# A minibinder against plant soluble inorganic pyrophosphatase

An arginine near the end of the target's last helix is the landmark of this site on soluble inorganic pyrophosphatase from vascular plants. The site runs back along that helix's largely nonpolar face to loops bearing a glutamate, a proline and another arginine. A 94-residue minibinder meets it with two helices. Every structure and outcome here is computed, and none is measured.

Target sequence: MSSLTDAPAKSSGSSHPHPPLNERILSSLSRRSVAAHPWHDLEIGPGAPTIFNCVVEIGKGSKVKYELDKKTGLIKVDRVLYSSVVYPHNYGFIPRTLCEDNDPMDVLVIMQEPILPGCFLRAKAIGLMPMIDQGERDDKIIAVCADDPEYRHYTDIKELPPHRLAEIRRFFEDYKKNENKEVAVEDFLPATEAYKAIQYSMDLYATYIVESLRR

Starting binder: GVTEEELQRMLEFIRIHFGSDEYFKDNHQYLRSVIKVLLKKLEDDPEKKERLLEVLGEAAGYSEYRKEFVEGMKEIMSPEDFERFVEFVEKYAQ

Structure prediction before any mutation:
Amino acid sequence: MSSLTDAPAKSSGSSHPHPPLNERILSSLSRRSVAAHPWHDLEIGPGAPTIFNCVVEIGKGSKVKYELDKKTGLIKVDRVLYSSVVYPHNYGFIPRTLCEDNDPMDVLVIMQEPILPGCFLRAKAIGLMPMIDQGERDDKIIAVCADDPEYRHYTDIKELPPHRLAEIRRFFEDYKKNENKEVAVEDFLPATEAYKAIQYSMDLYATYIVESLRR
Amino acid sequence: GVTEEELQRMLEFIRIHFGSDEYFKDNHQYLRSVIKVLLKKLEDDPEKKERLLEVLGEAAGYSEYRKEFVEGMKEIMSPEDFERFVEFVEKYAQ
Repeated sequence: MSSLTDAPAKSSGSSHPHPPLNERILSSLSRRSVAAHPWHDLEIGPGAPTIFNCVVEIGKGSKVKYELDKKTGLIKVDRVLYSSVVYPHNYGFIPRTLCEDNDPMDVLVIMQEPILPGCFLRAKAIGLMPMIDQGERDDKIIAVCADDPEYRHYTDIKELPPHRLAEIRRFFEDYKKNENKEVAVEDFLPATEAYKAIQYSMDLYATYIVESLRR
Repeated sequence: GVTEEELQRMLEFIRIHFGSDEYFKDNHQYLRSVIKVLLKKLEDDPEKKERLLEVLGEAAGYSEYRKEFVEGMKEIMSPEDFERFVEFVEKYAQ
């Protein structure tokens, strides 16, 4: 027994702005098995857009910027941040969402403990952080972990101590500064604006699916 | 406009995903968004929209989650489309 004959999992995704029917969609139609892709295969949850599943990319306290590899579905190392900054809270994305930049919706999850990259959890949206990153809109959902007893009762970002919000703002304004990149964080918006943003991103993802069916 | 071939792929997607109560139970928010987009794509094609409404009505008529299905469709359909959808639900309900 000297060789492994397993074929690597392959995504048929391409460089198209809205990829055609991918192997995961075709697998569900043909009942073929492929490796799970957390963006496309994890359900968003029946409580969306208020309570939803999200996949953690970067754990609280990390200097490593992990990110979803859209082709494989794995969480990969993008880069190590400069030593003076760490992610203040768990950070990741909401499955089955799409934003105008062709990425899933980003979420910062406030909870007591760091979460390992690639794990998913139930989050409750409490606010929206509007952000411009190098001239492009890149808003973030601010959420709490729905299963964390310290935070699960929060319903709106106004309930957080102001220093928490200041800490989040400063991190996102500064984390690219040593890379000579500009980030502007606007005023935080209440939970109702987060729900609208999540629903919009769900609808944009749905458009992506429908357009793939037209090809 | 939506071609006949494209419509058949859309209807097959609906049959596969709405025809499974287990999938619907955990995915109805996502599926609701998909139906909203499909109805918009067909808003100017009454014949093809009618066929979509019938496939949805058949799926709901056989579903153990019929109430949730119908409530979700009421939120996203025009009053006219919803009335037609309900007629199909009643046609296929046991």

Each trial changes the best design so far and is compared with it. Changes carry forward only when they improve on it.

## Around the end of the target helix

Problem 1. The binder's Arg9 hydrogen-bonds to the backbone of the target's Leu213 and Arg215. Would R9A make predicted binding worse or better?

Solution. Worse. Ala9 only grazes Leu213, and the binder's Met10 also loses contact with that leucine. A methyl side chain cannot replace the hydrogen bonds, which probably explains the loss.

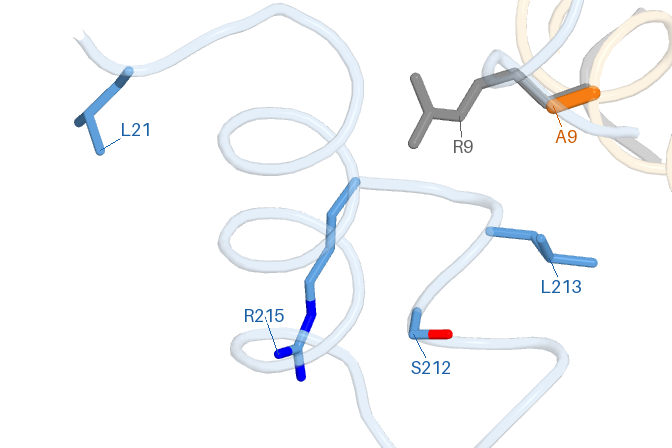
R9A beside target Leu213 and Arg215, with the old side chain gray, the new one orange and target residues blue. Here and below, any dashes link polar atoms that lie close in one sampled model; some don't hold up in repeat predictions, and the text doesn't count them.

Problem 2. The binder's Lys41 rests against the target's Val210 and forms a salt bridge with Glu211, while lying near the positive Arg214. Is the K41L variant predicted to bind less well than the best design so far?

Solution. No, it is predicted to bind better, and K41L carries forward. Leu41 only brushes Val210 and Arg214, so relief from charge repulsion seems to outweigh the lost salt bridge.

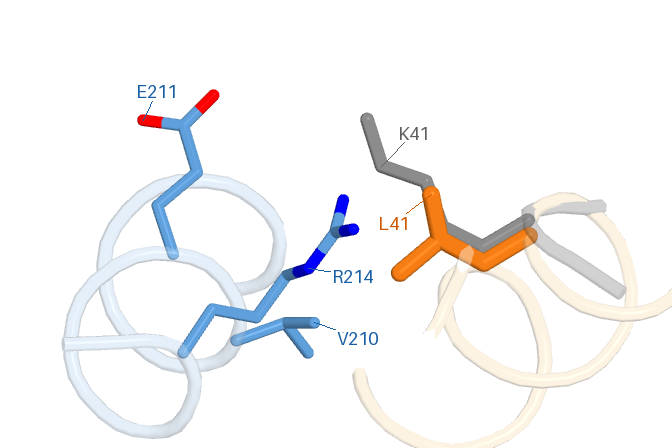
K41L with target Val210, Glu211 and Arg214.

Problem 3. In this design, the binder's Arg9 hydrogen-bonds to the backbone of the target's Leu213. Could R9K cost the binder some of its modelled grip?

Solution. No, the modelled grip stays as before, and Arg9 remains. Lys9 makes only glancing contact with target Leu213 and Arg215. Since alanine does worse, a long, positive side chain may matter more than that particular hydrogen bond.

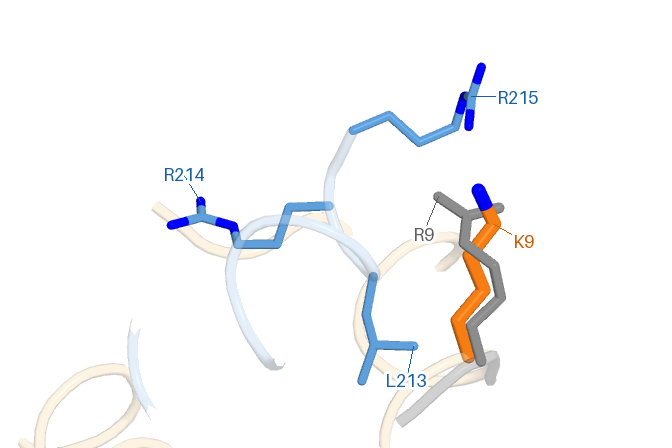
R9K with target Leu213, Arg214 and Arg215.

## Along the face of the target helix

Problem 4. The binder's Tyr30 lies against the target's Arg96 and Tyr205, and its Val34 against the target's Ala206. Which better describes the Y30M/V34E variant in the predictions: a stronger binder than the best design so far, or a weaker one?

Solution. A weaker one, as computed. Met30 keeps both partners and adds target Met202, while Glu34 still meets Ala206. The binder's His28 loses contact with target Pro46. Placing a charge against a nonpolar surface is a plausible cost, though neither change is tested alone.

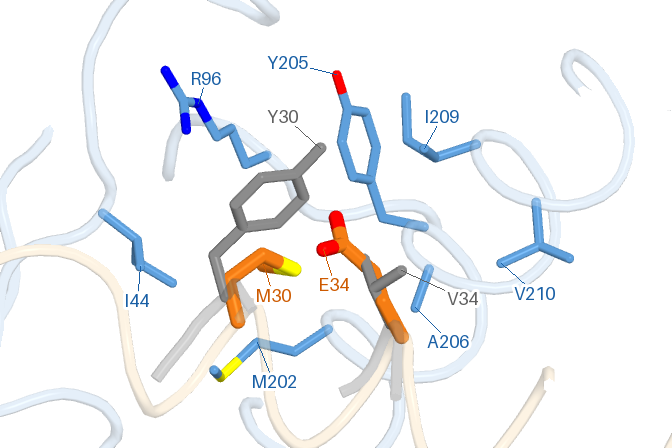
Y30M/V34E with target Arg96, Met202, Tyr205 and Ala206.

Problem 5. The binder's His28 touches the target's Pro46, while its Tyr30 touches the target's Arg96 and Tyr205. Is H28F/Y30V a gain, a loss or neutral for predicted binding?

Solution. Neutral, so neither change is kept. Phe28 has no lasting target contact, and Val30 retains only Tyr205. Elsewhere in the binder, Gln29 gains a hydrogen bond to the Pro46 backbone and Val34 reaches target Ile209, while Tyr23 loses its hydrogen bond to Arg96. These shifts may offset one another.

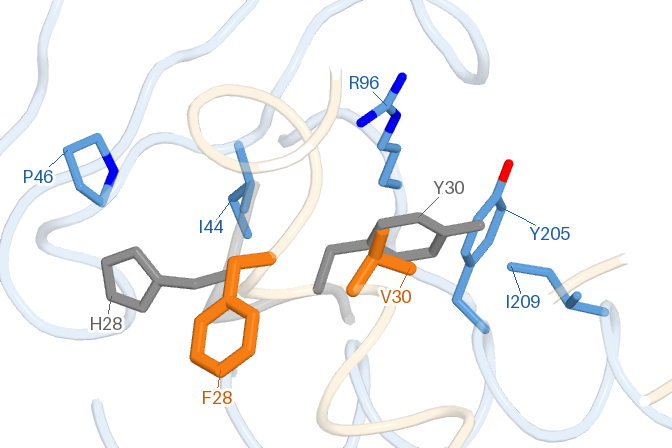
H28F/Y30V with target Pro46, Arg96, Tyr205 and Ile209.

Problem 6. The binder's Glu6 lies against the target's Arg214 in a salt bridge, and its Leu38 contacts the target's Val210. Does E6K/L38F raise predicted binding?

Solution. It doesn't; it lowers it sharply. Phe38 contacts target Val210 and Leu213, but Lys6 merely skims the helix end. The binder's Gly1 and Met10 lose their contacts with Arg214, and its Arg9 loses the hydrogen bond to Leu213. Reversing the charge beside Arg214 probably unsettles this region, although the bulkier Phe38 may contribute.

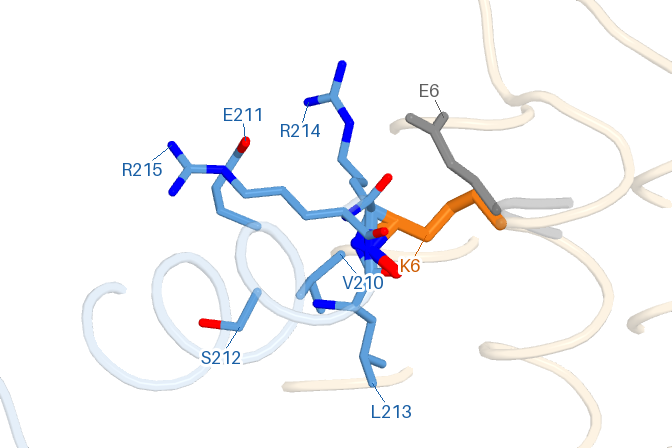
E6K with target Val210, Glu211, Leu213, Arg214 and Arg215.

## The two ends of the interface

Problem 7. The binder's Asp26 sits near the target's Glu43, which is also negative. Would D26R make the design worse or better at binding, as modelled?

Solution. Better, and D26R carries forward with K41L. Arg26 settles against Glu43 in a salt bridge. The binder's Asn27 gains a hydrogen bond to Glu43, and its Leu41 now rests on target Arg214. Turning repulsion into attraction likely outweighs two lost contacts, binder Tyr23 with target Arg96 and binder His28 with target Pro46.

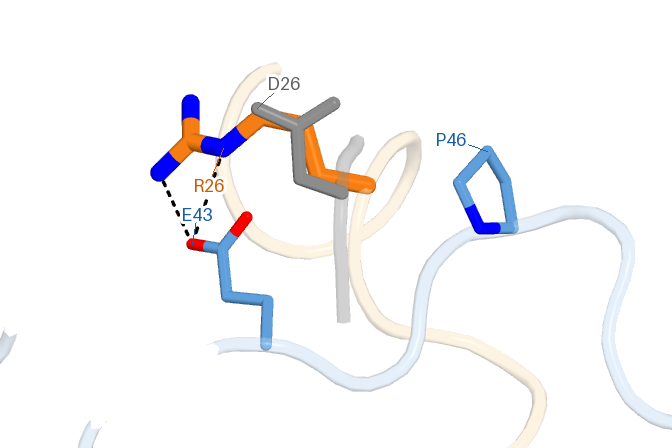
D26R with target Glu43 and Pro46.

Problem 8. The binder's Glu6 pairs with the target's Arg214, while its Asn27 lies against the target's Glu43 and hydrogen-bonds to both Glu43 and Arg96. Is the E6W/N27I variant expected to bind less well than the best design so far?

Solution. Yes, far less well. The prediction cannot place the binder reliably, so there are no new contacts to interpret. Removing polar partners at both ends of the interface is a likely cause, but the cost cannot be divided between the changes.

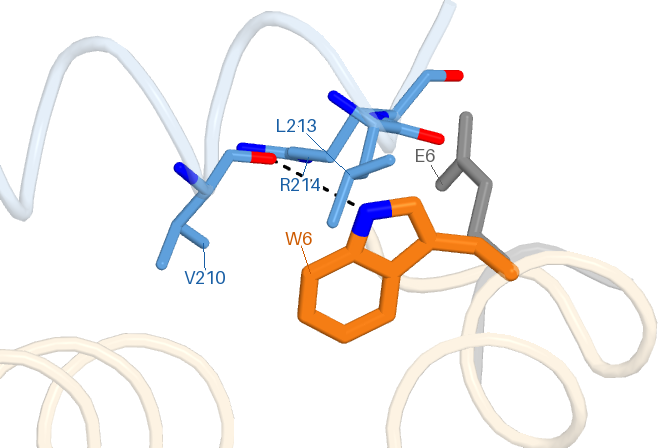
E6W with target Val210, Leu213 and Arg214.

Problem 9. Start again from binder Glu6 paired with target Arg214, and binder Asn27 bridging target Glu43 and Arg96. Could E6R/N27V cost the binder some of its predicted grip?

Solution. Yes, the predicted grip loosens greatly, and no dependable arrangement of the complex emerges. Arg6 would bring a like charge toward Arg214, and valine's side chain cannot hydrogen-bond. Either or both could be responsible.

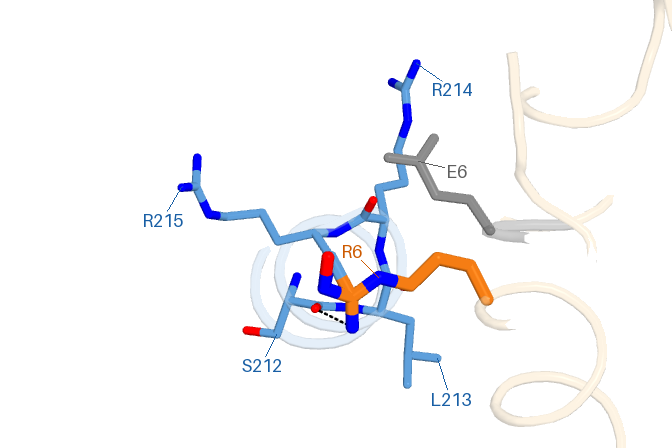
E6R with target Leu213, Arg214 and Arg215.

Problem 10. The binder's Gln29 makes light contact with the target's Pro46, Ala48 and Met202. Is the Q29W variant modelled as a stronger binder than the best design so far, or a weaker one?

Solution. A much weaker one, by prediction. Trp29 lies along the target's Glu43, Ile44, Gly45 and Pro46, so the added contacts do not themselves explain the result. The large ring may crowd a loop that neighbouring binder residues also use.

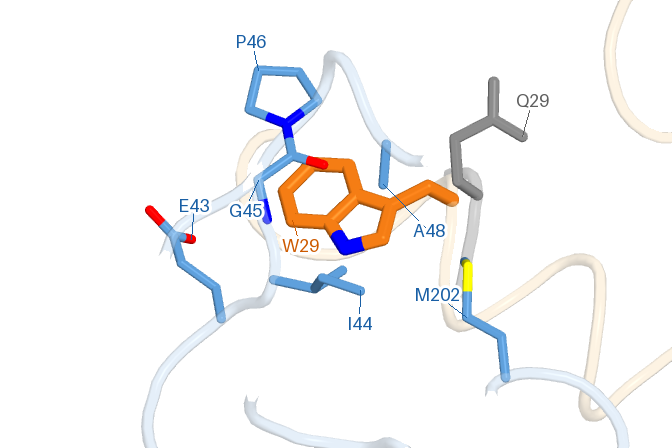
Q29W with target Glu43, Ile44, Gly45, Pro46, Ala48 and Met202.

## The middle of the interface

Problem 11. The binder's Tyr30 sits against the target's Arg96 and Tyr205. Does Y30F raise computed binding?

Solution. It doesn't; computed binding is flat, and Tyr30 stays. Phe30 meets the same residues, suggesting that the tyrosine hydroxyl contributes little.

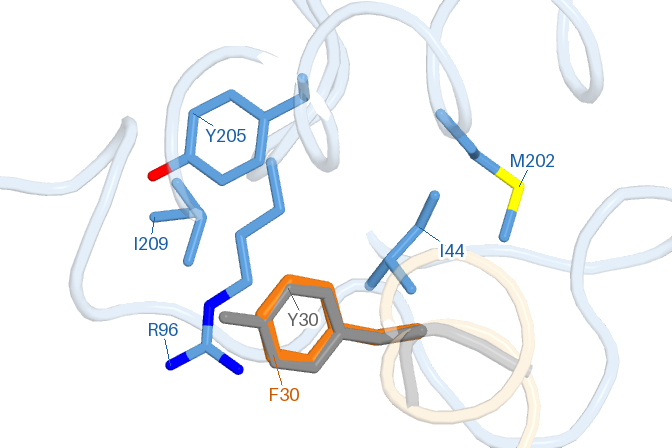
Y30F with target Arg96, Met202, Tyr205 and Ile209.

Problem 12. The binder's Ile35 has no persistent contact with the target, and its Leu38 touches the target's Val210. How would you label I35A/L38M for predicted binding: gain, loss or neutral?

Solution. Gain, and both changes carry forward. Ala35 likewise lacks a regular partner, Met38 still touches Val210, and the binder's His28 regains contact with target Pro46. These contacts explain little. Flexible methionine may fit better, or the smaller alanine may let the helix settle, but neither can be credited alone.

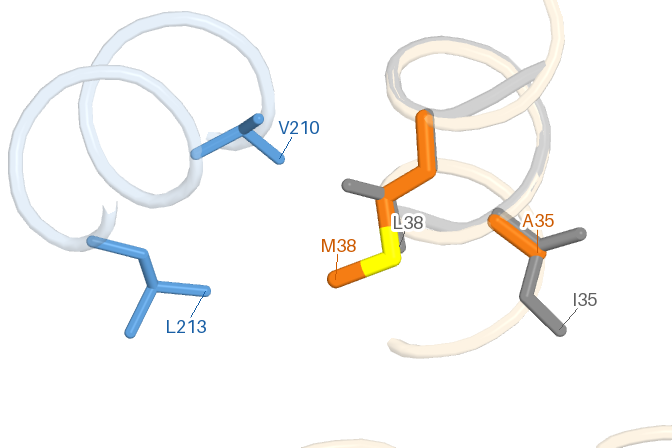
I35A/L38M with target Val210 and Leu213.

## Beside the target's loops

Problem 13. The binder's Arg26 lies against the target's Glu43 and forms a salt bridge with it. Would R26H be expected to make binding worse or better?

Solution. Worse. His26 still touches Glu43 but forms no salt bridge, and the binder's His28 loses contact with target Pro46. Histidine is mostly uncharged at neutral pH, so this result, like the comparison with aspartate, suggests that positive charge matters here.

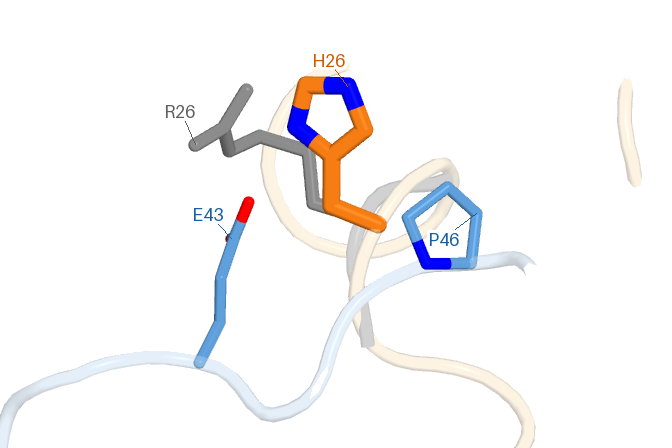
R26H with target Glu43 and Pro46.

Problem 14. The binder's Asn27 rests on the target's Glu43 and hydrogen-bonds to it and to Arg96. Is the N27S variant predicted to bind less well than the best design so far?

Solution. Yes, less well. Ser27 makes only faint contact with either partner. Serine is polar, but it is probably too short to bridge them.

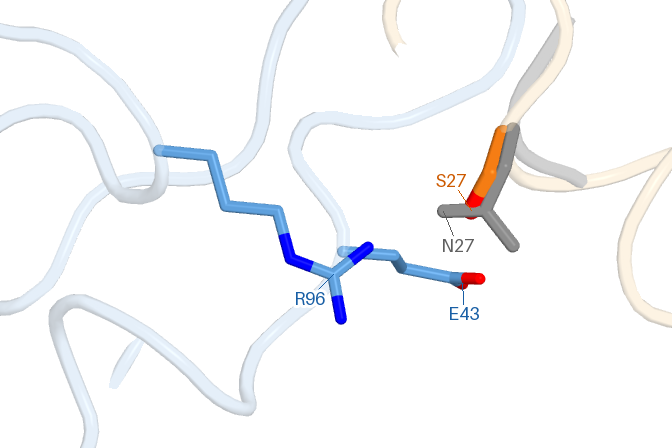
N27S with target Glu43 and Arg96.

Problem 15. The binder's His28 contacts the target's Pro46 and hydrogen-bonds to its backbone. Could H28L cost the binder some of its computed grip?

Solution. No, the computed grip is about the same, and His28 stays. Leu28 finds no lasting partner on the target, which suggests that the histidine's contacts add little overall.

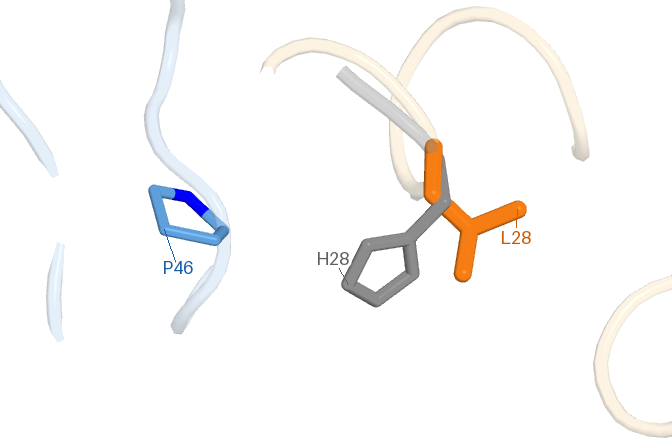
H28L with target Pro46.

## The whole interface

The best design overall comes from trial 12 and carries D26R/I35A/L38M/K41L. It is predicted to bind far better than the starting design, with a confidently modelled interface.

Final binder: GVTEEELQRMLEFIRIHFGSDEYFKRNHQYLRSVAKVMLKLLEDDPEKKERLLEVLGEAAGYSEYRKEFVEGMKEIMSPEDFERFVEFVEKYAQ

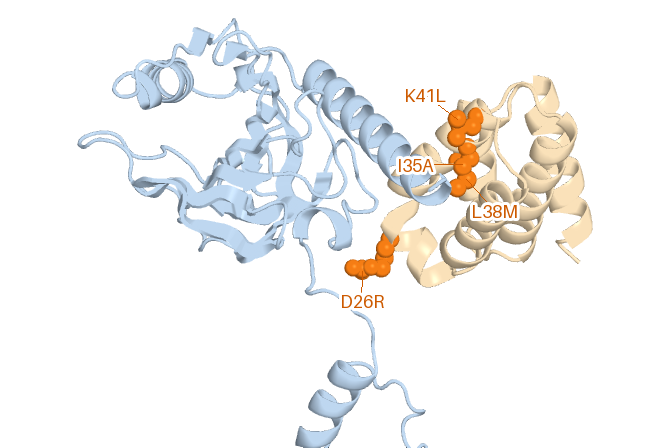
The final complex, with the target pale blue, the binder pale orange and side chains that differ from the start as orange spheres.

The predictions favor a binder with complementary charges at both ends of a largely nonpolar strip. Near the target's Arg214, they favor leucine over lysine at binder position 41 and a long, positive side chain at position 9. Keeping the binder's Glu6 also looks prudent: every variant replacing it fares far worse, though each carries a second change. At the target's loops, they favor binder Arg26 to pair with Glu43, and binder Asn27 to bridge Glu43 and Arg96.

Between these ends, the binder's Val34, Val37 and Met38 cover the target's Ala206, Thr207 and Val210, with Met38 favored in combination with Ala35. The binder's Ser33 and Lys36 make polar contacts with target Asp203, but no trial tests them. Binder position 30 accepts tyrosine or phenylalanine, and position 28 tolerates losing its contacts.

The predictions disfavor like charges facing the target's Glu43 or Arg214, shortened side chains at binder positions 9 and 27, tryptophan at 29 and, less certainly, a negative charge at 34.